The target is a STAS/SEC14 domain-containing protein from Maricaulaceae, possibly just one domain of it.

Target sequence: MPLVHKTHDADPVRIETDIHGILTLRLSGELTGEVLRDAAERLVAAGQGRRVTGVLIETIDTSIAYEIADVVSAIEMIMDELSPRRCAHVSHGERTRPYMVMESTARAFAVKLQPFACETEARAWLLQR

Starting minibinder sequence: SEAEELEELIDRVLDLAERREASADNLRGIVESFERALRLNGFDDEPVRKIIRKARKKRERIIERLERRRRR

A model of the two together, with the target as the first chain:
């Protein structure tokens, strides 16, 4: 019995890849711990067999229904499996607990994580040498 | 309490960084990141400052352990 992985527009998890090796995770709607774990697993799967140069995580128009430990676990999985040099977090928030946790956790893996309000700037930063 | 949750979170991230044998710069950056976020959110009371002081001490112990490991 296959596990069905929804990829519709209403899906809170959308994943994109590009020719530059940037993996993009777009989150929307209510973010539960289960959604975060599913997102991390799907992002890792999308990166299998690829050279991953960077990760972009977008959280626009989301609501919090997870525990902070869920963020640590999701970031740990992503960083451990994909080993990107840089990770960009695109959001409309000025300051949030999730960013603090993401950036601190990424540092444990020697991954530079920076916040952006603009996806275009984030992508330019991910591609810098 | 929030202070207790913060302490547990910082401990978890520092323990993770030790298992990953993070550089001294990355270990310093972890605590600096928590300090910056807390300052921006207006958390600057004594329980929070005490937690950060404990985190700095733990960070230094980790750095010393990792340096010792790499030299021996």
């Amino acid at each position: 019995m296959p596990l069905v992985h929804k990829t519709h527009d209403a899906d809170p998890v959308r994943i994109e890849t590009d020719i530059h090796g940037i993996l993009t995770l777009r989150l929307s709607g209510e973010l539960t711990g289960e959604v975060l774990r599913d997102a991390a697993e799907r992002l890792v799967a999308a990166g299998q067999g690829r050279r991953v140069t960077g990760v972009l995580i977008e959280t626009i128009d989301t609501s919090i229904a997870y525990e902070i430990a869920d963020v640590v676990s999701a970031i740990e999985m992503i960083m451990d499996e994909l080993s990107p040099r840089r990770c960009a977090h695109v959001s409309h928030g000025e300051r949030t607990r999730p960013y603090m946790v993401m950036e601190s956790t990424a540092r444990a893996f020697a991954v530079k994580l920076q916040p952006f309000a603009c996806e275009t700037e984030a992508r330019a930063w991910l591609l810098q040498r | 309490s929030e202070a207790e949750e913060l302490e547990e979170l910082i401990d978890r991230v520092l323990d993770l960084a030790e298992r990953r044998e993070a550089s001294a710069d990355n270990l310093r950056g972890i605590v600096e990141s928590f300090e910056r976020a807390l300052r921006l959110n207006g958390f600057d009371d004594e329980p929070v400052r005490k937690i950060i002081r404990k985190a700095r001490k733990k960070r230094e112990r980790i750095i010393e352990r990792l340096e010792r490991r790499r030299r021996r």

Every structure and outcome here is a computer prediction, and none comes from a laboratory measurement.

## Variant 1

Problem: With glycine in place of Ser33, on its second helix, is the binder predicted to hold the target as well as before?

Solution: Yes, about as well. Ser33 hydrogen-bonds to the target's Glu103 and Ser104, whereas glycine only grazes target Met100, so those bonds seem dispensable. The starting design remains the current lead.

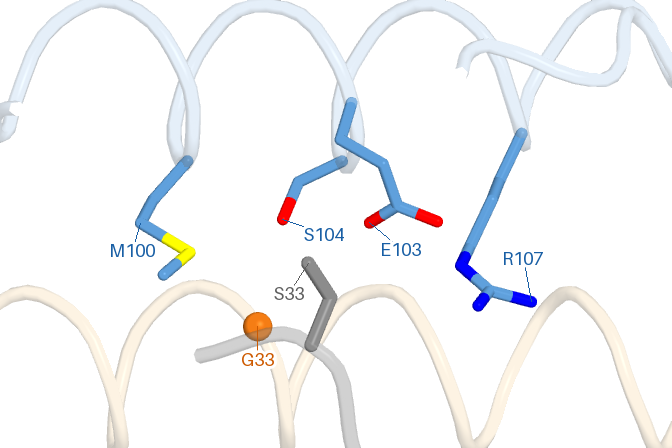
Glycine in place of Ser33 near target Met100, Glu103 and Ser104, with the old side chain gray, the new residue orange and the target blue. Each close-up shows one of several predicted models, with close polar atoms joined by dashes; the text counts only contacts that most of the models share.

## Variant 2

Problem: Is the predicted effect on affinity of tyrosine in place of Arg12, on the binder's first helix, positive, negative or null?

Solution: Positive. Both side chains rest against target Val72, but tyrosine adds a hydrogen bond to target Glu76. A rigid ring tipped with a hydroxyl probably suits these adjacent greasy and acidic residues. This variant becomes the current lead.

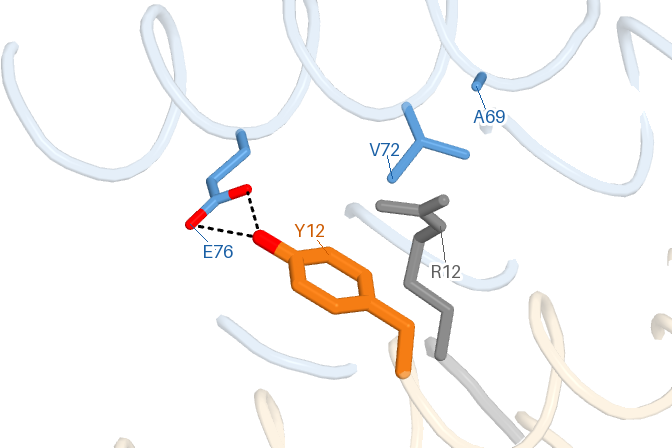
Tyrosine in place of Arg12, with target Val72 and Glu76.

## Variant 3

Problem: With glutamate in place of Leu16, on the first helix, is the binder predicted to be stronger or weaker than the current lead?

Solution: Much weaker. Leucine nestles against the target's Glu76, Ala108 and Phe109, while the variant has no reliable docked structure. A negative charge is likely unwelcome in a largely hydrophobic spot beside another acid. Leu16 stays.

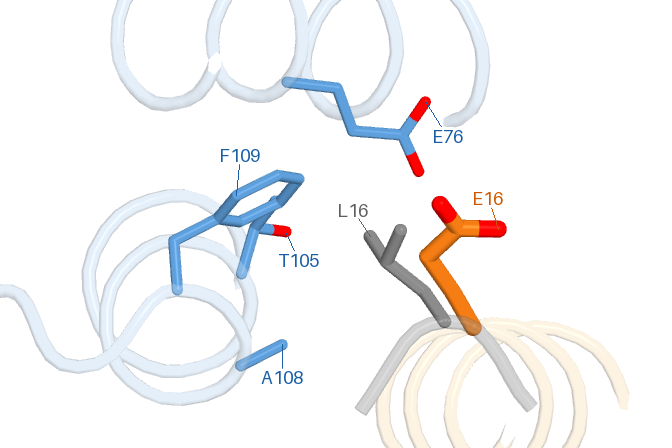
Glutamate in place of Leu16, with target Glu76, Ala108 and Phe109.

## Variant 4

Problem: Does tryptophan in place of the binder's Ser33 improve predicted binding?

Solution: No, it makes it worse. Serine only skims the target in the current lead. Tryptophan lies against target Tyr99, Met100, Glu103, Ser104 and Arg107, and hydrogen-bonds to Glu103. The binder's Asn26 gains a bond to the Arg107 backbone, but its Arg36 loses a salt bridge with Glu103. The bulk may disturb the helix's seating despite the added contact. The edit is dropped.

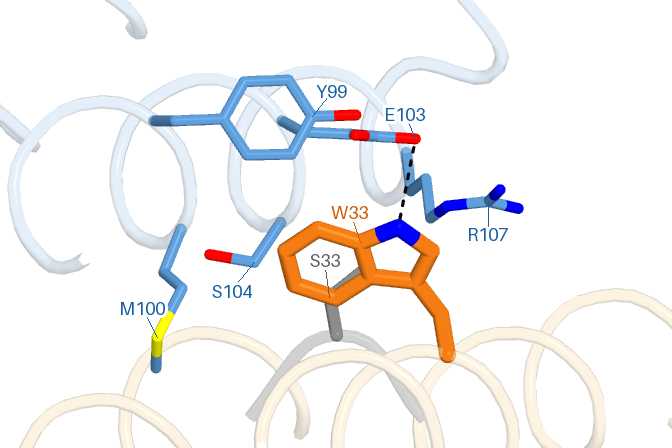
Tryptophan in place of Ser33, with target Tyr99, Met100, Glu103, Ser104 and Arg107.

## Variant 5

Problem: With methionine in place of Ala17, on the first helix, is the binder's modelled grip as good as before?

Solution: No, it is far poorer. Alanine sits against target Ala108, and methionine yields no dependable placement on the target. Two alanines in contact suggest a gap too narrow for a long side chain. Ala17 stays.

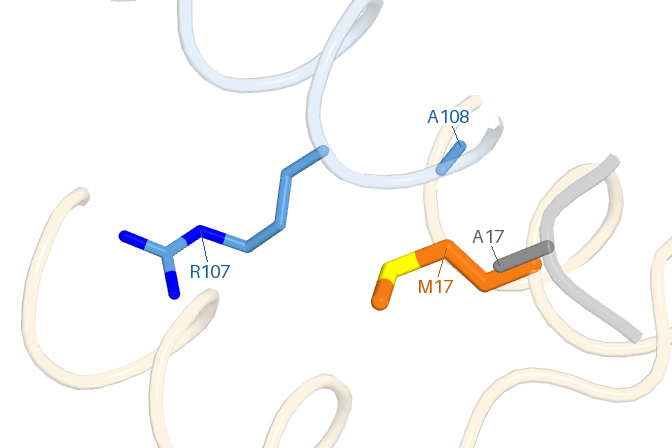
Methionine in place of Ala17, with target Arg107 and Ala108.

## Variant 6

Problem: Does asparagine in place of Arg20, on the binder's first helix, have a positive, negative or null effect on predicted affinity?

Solution: Strongly positive. Arginine forms a salt bridge with target Asp80 and leans on target Phe109. Asparagine keeps the Phe109 contact and trades the bridge for a hydrogen bond to the target's backbone at Ala108.

The short amide may let the helix settle better: the binder's Leu9 now meets target Ala69 and its Tyr12 presses on Glu76, although its Val13 leaves Ser104. Like charges also shift, with binder Glu5 nearing target Glu67 and binder Arg36 leaving target Arg107. This becomes the current lead.

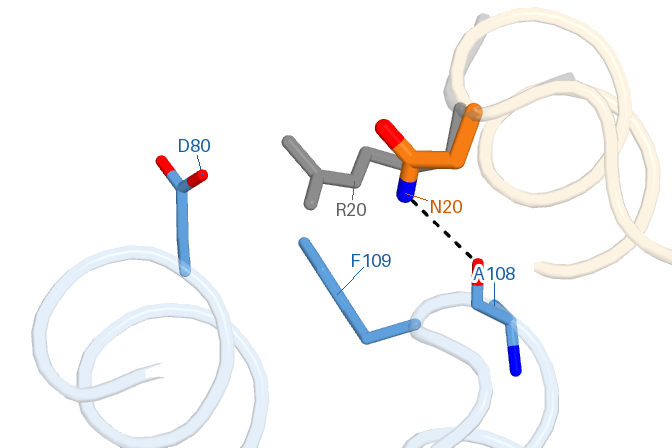
Asparagine in place of Arg20, with target Asp80, Ala108 and Phe109.

## Variant 7

Problem: Is the variant with lysine in place of Tyr12 a stronger or weaker predicted binder than the current lead?

Solution: Much weaker. Lysine still touches target Val72 but loses tyrosine's packing and hydrogen bond with target Glu76. Arginine also trails tyrosine here, so the ring and hydroxyl seem more useful than a flexible positive charge, even beside an acid. Tyr12 stays.

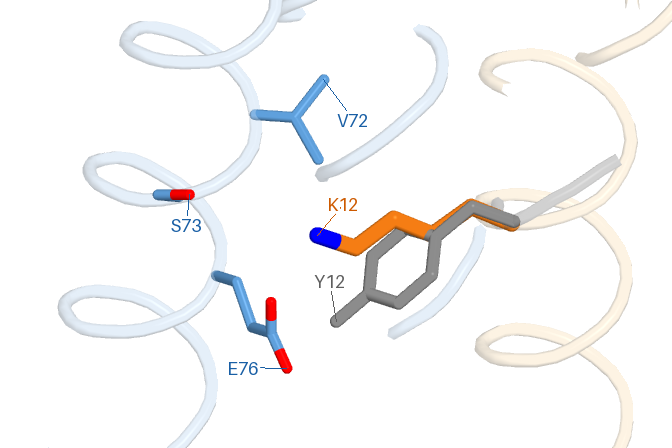
Lysine in place of Tyr12, with target Val72, Ser73 and Glu76.

## Variant 8

Problem: Does glutamate in place of Asp25, on the binder's second helix, improve predicted binding?

Solution: No, it is roughly neutral. Either acid scarcely reaches target Arg107, so the extra length probably matters little. The binder's Ala37 loses touch with target Arg97 at no evident cost. The current lead stands.

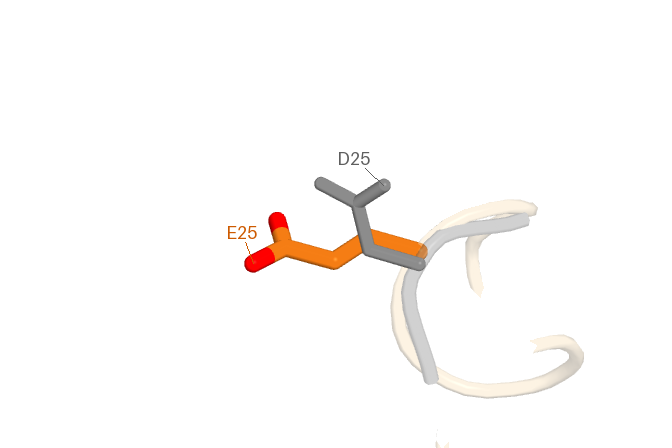
Glutamate in place of Asp25, with no target residue near enough to draw.

## Variant 9

Problem: With aspartate in place of Glu5, on the first helix, is the binder expected to hold on as well as before?

Solution: No, far less well. Glutamate lies near the like-charged target Glu67, while aspartate makes no lasting contact. Removing a repulsion should help, so the contacts do not explain this result. Aspartate's lower helix propensity might contribute. Glu5 stays.

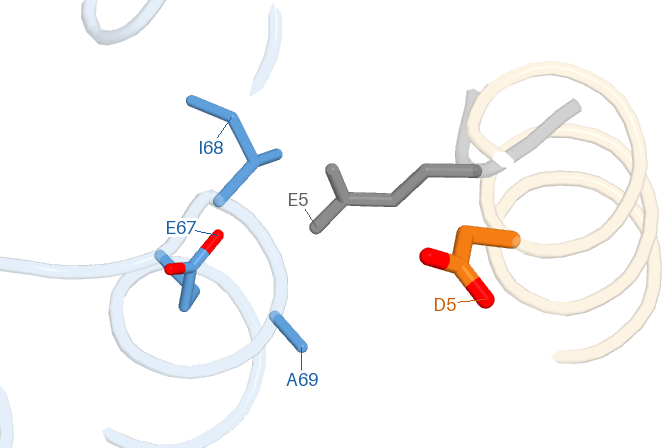
Aspartate in place of Glu5, with target Glu67, Ile68 and Ala69.

## Variant 10

Problem: Is the computed effect on affinity of alanine in place of Glu2, at the start of the binder's first helix, positive, negative or null?

Solution: Strongly negative. Glutamate lies against target Arg97 and forms a salt bridge with it, whereas alanine keeps no stable contact. The charge pair probably tethers this end of the helix. Glu2 stays.

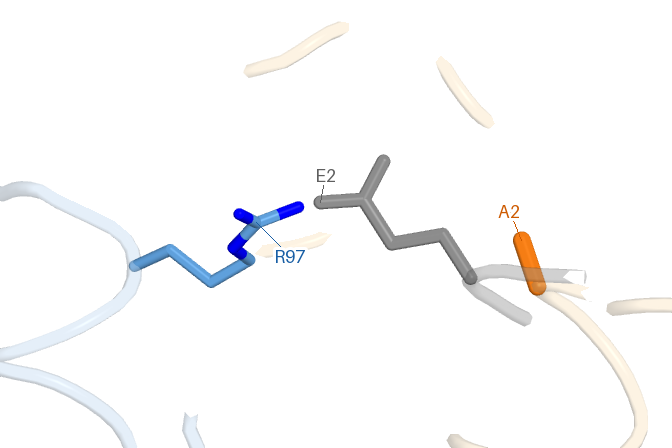
Alanine in place of Glu2, with target Arg97.

## Variant 11

Problem: Does glutamine in place of Ala37, on the second helix, make a stronger or weaker predicted binder?

Solution: Weaker. Alanine touches target Arg97 and Met100, glutamine only Met100. The binder's Val13 and Phe34 gain packing, but its Glu2 loses the salt bridge with Arg97, its Asn20 loses the backbone bond, and its Arg36 leaves Met100. The longer side chain seems to shift the binder away from useful polar contacts. Ala37 stays.

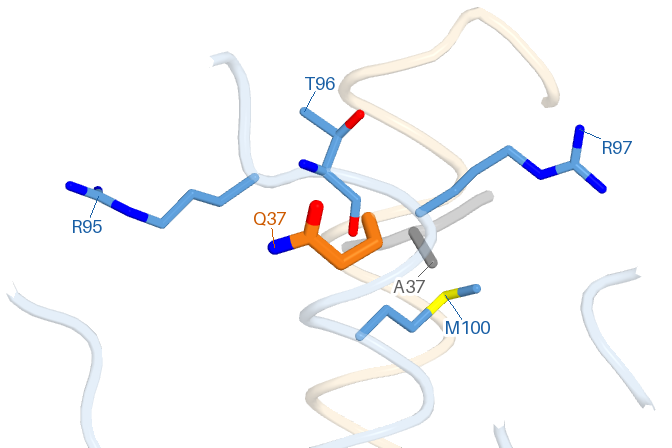
Glutamine in place of Ala37, with target Arg97 and Met100.

## Variant 12

Problem: Does methionine in place of Asn26, on the binder's second helix, improve modelled binding?

Solution: No, it makes it much worse. Asparagine rests on target Arg107 and hydrogen-bonds to it, while the variant finds no convincing binding position. Methionine lacks the amide for that bond, a plausible cause. Asn26 stays.

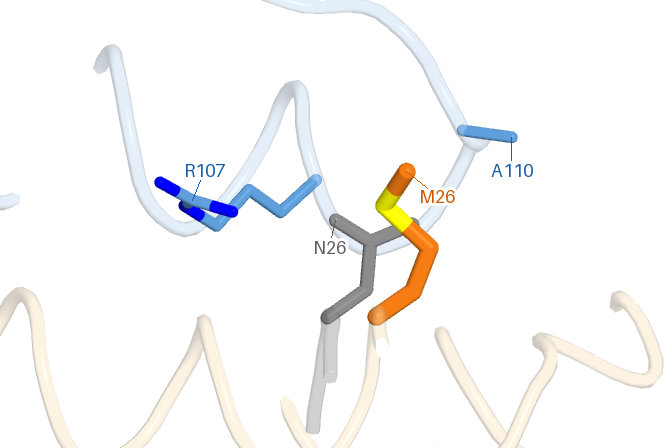
Methionine in place of Asn26, with target Arg107 and Ala110.

## Variant 13

Problem: With lysine in place of Leu6, on the first helix, does the binder keep its predicted hold?

Solution: No, it holds far less well. Leucine lies against target Arg97, but lysine meets target Met100 instead. The binder's Glu2 loses its salt bridge, and its Phe34 leaves target Ser104. A positive charge so near Arg97 may push this region out of place. Leu6 stays.

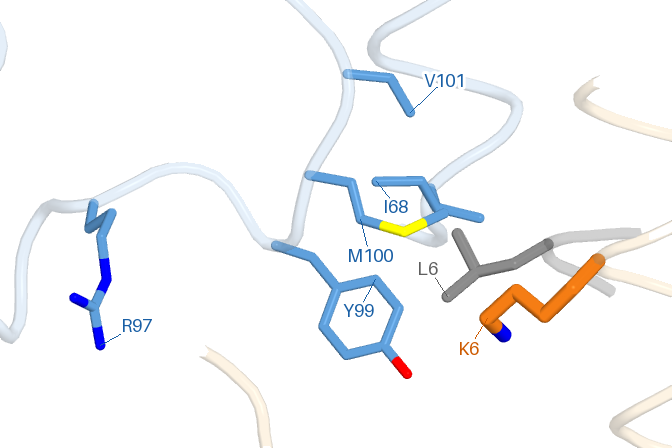
Lysine in place of Leu6, with target Ile68, Arg97 and Met100.

## Variant 14

Problem: Is the expected effect on affinity of asparagine in place of Phe34, on the binder's second helix, positive, negative or null?

Solution: Strongly negative. Phenylalanine packs against target Ser104, and asparagine hydrogen-bonds to it instead. The binder's Asn26 loses its bond to target Arg107, and its Ala37 leaves Arg97. The new bond apparently cannot replace a large ring, which may also support the binder's core. Phe34 stays.

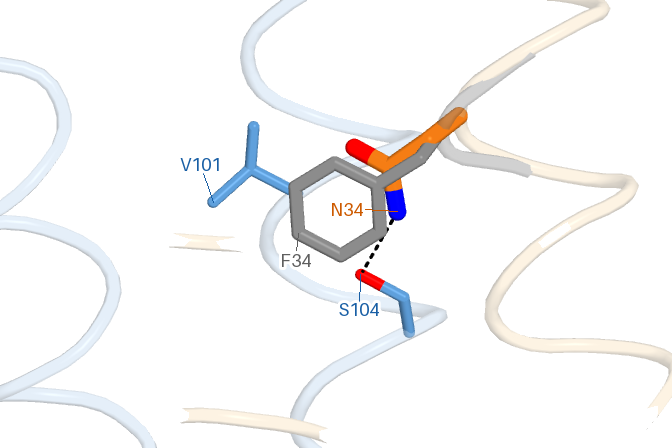
Asparagine in place of Phe34, with target Val101 and Ser104.

## Variant 15

Problem: With lysine in place of Gly29, on the second helix, is the binder predicted to be stronger or weaker?

Solution: Much weaker. Glycine just brushes target Ser104 and Arg107. Lysine presses against the like-charged Arg107, and the binder's Asn26 loses both its packing and its bond there. Crowding and repulsion probably outweigh binder Val13's regained contact with Ser104. Gly29 stays.

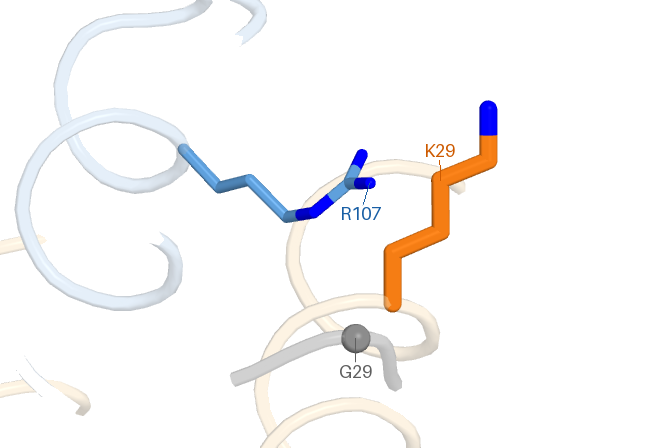
Lysine in place of Gly29, with target Arg107.

## Variant 16

Problem: Now that the current lead carries Tyr12 and Asn20, does glycine in place of Ser33 improve predicted binding?

Solution: Yes. Serine here touches target Met100 and hydrogen-bonds to target Glu103, while glycine only grazes Met100 and Ser104. The binder's Phe34 gains contact with target Val101, although its Ile30 and Ala37 lose some packing. Removing the side chain may let the helix reseat. The same edit is neutral in the starting design, so its value seems to depend on context. This becomes the current lead.

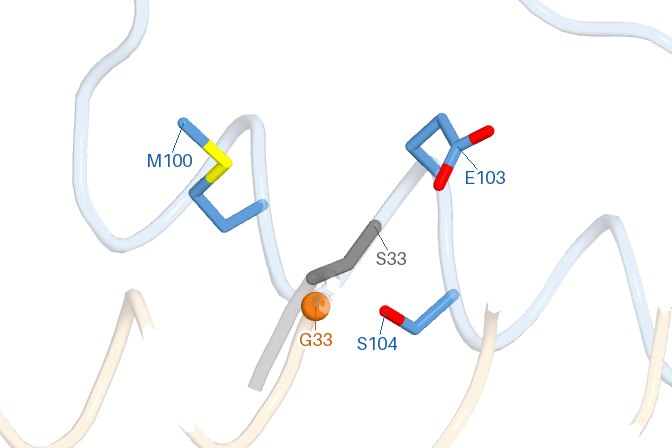
Glycine in place of Ser33, with target Met100, Glu103 and Ser104.

## Variant 17

Problem: With tyrosine in place of Gly29, is the binder predicted to hold on as well as before?

Solution: No, less well. Tyrosine lies against target Arg107, which glycine hardly reaches, and the binder's Arg36 gains a salt bridge with target Glu103. These gains do not explain the decline, but lysine also fares poorly here, which points to limited room. Gly29 stays.

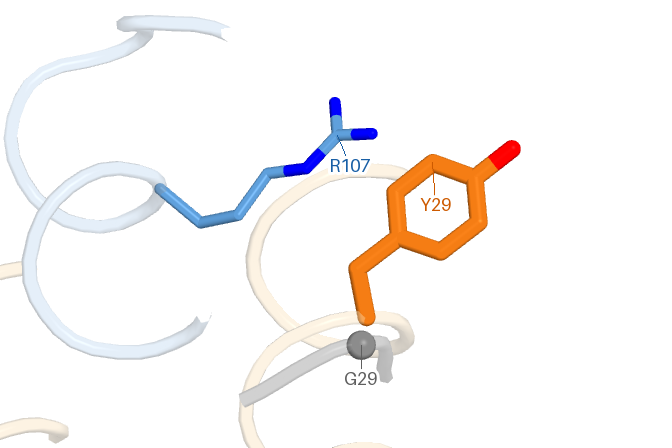
Tyrosine in place of Gly29, with target Arg107.

## Variant 18

Problem: Is the predicted effect on affinity of methionine in place of Arg36, on the binder's second helix, positive, negative or null?

Solution: About null. Both side chains rest on target Met100, suggesting that a long nonpolar stem matters more here than charge. The current lead stands.

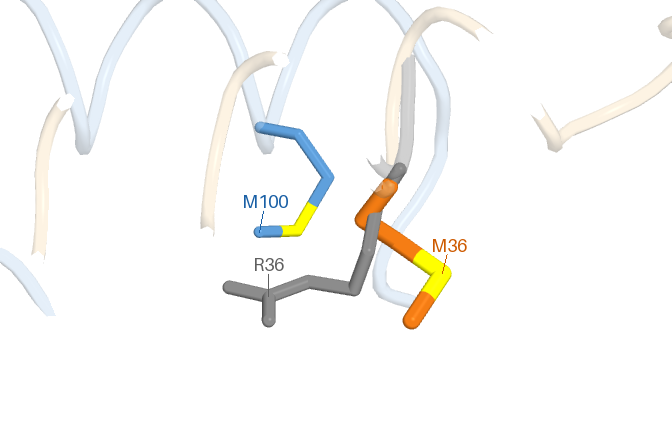
Methionine in place of Arg36, with target Met100.

## What the predictions favor

The best design is Variant 16, with tyrosine in place of Arg12, asparagine in place of Arg20 and glycine in place of Ser33. It is predicted to bind far better than the start, with a confidently modelled interface.

Final sequence: SEAEELEELIDYVLDLAERNEASADNLRGIVEGFERALRLNGFDDEPVRKIIRKARKKRERIIERLERRRRR

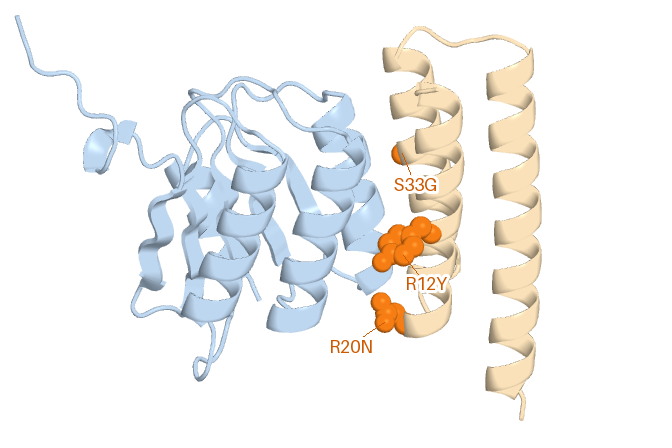
The final complex, with the target pale blue, the binder pale orange and the changed side chains as orange spheres.

The predictions favor a hydrophobic strip on the binder's first helix: Leu6 and Leu9 on target Ile68, Tyr12 spanning Val72 and Glu76, Leu16 on Phe109, and a small Ala17 against Ala108. On the second helix, they favor the large ring of Phe34 over target Val101 and Ser104. The binder's Ile30, Leu40 and Asn41 also make contact but are untested.

Neutral polar groups supply the favored hydrogen bonds: binder Tyr12 to target Glu76, Asn20 to the Ala108 backbone, and Asn26 to Arg107. Binder Glu2 and Glu5 are worth keeping, although Glu2's salt bridge is absent from the final model and Glu5's role is unexplained. Binder positions 25 and 36 tolerate the edits tried.

The predictions argue against larger side chains at binder positions 17, 29, 33 and 37, against lysine at 6 or 12, and against glutamate at 16. Extra contacts alone do not reliably improve predicted binding.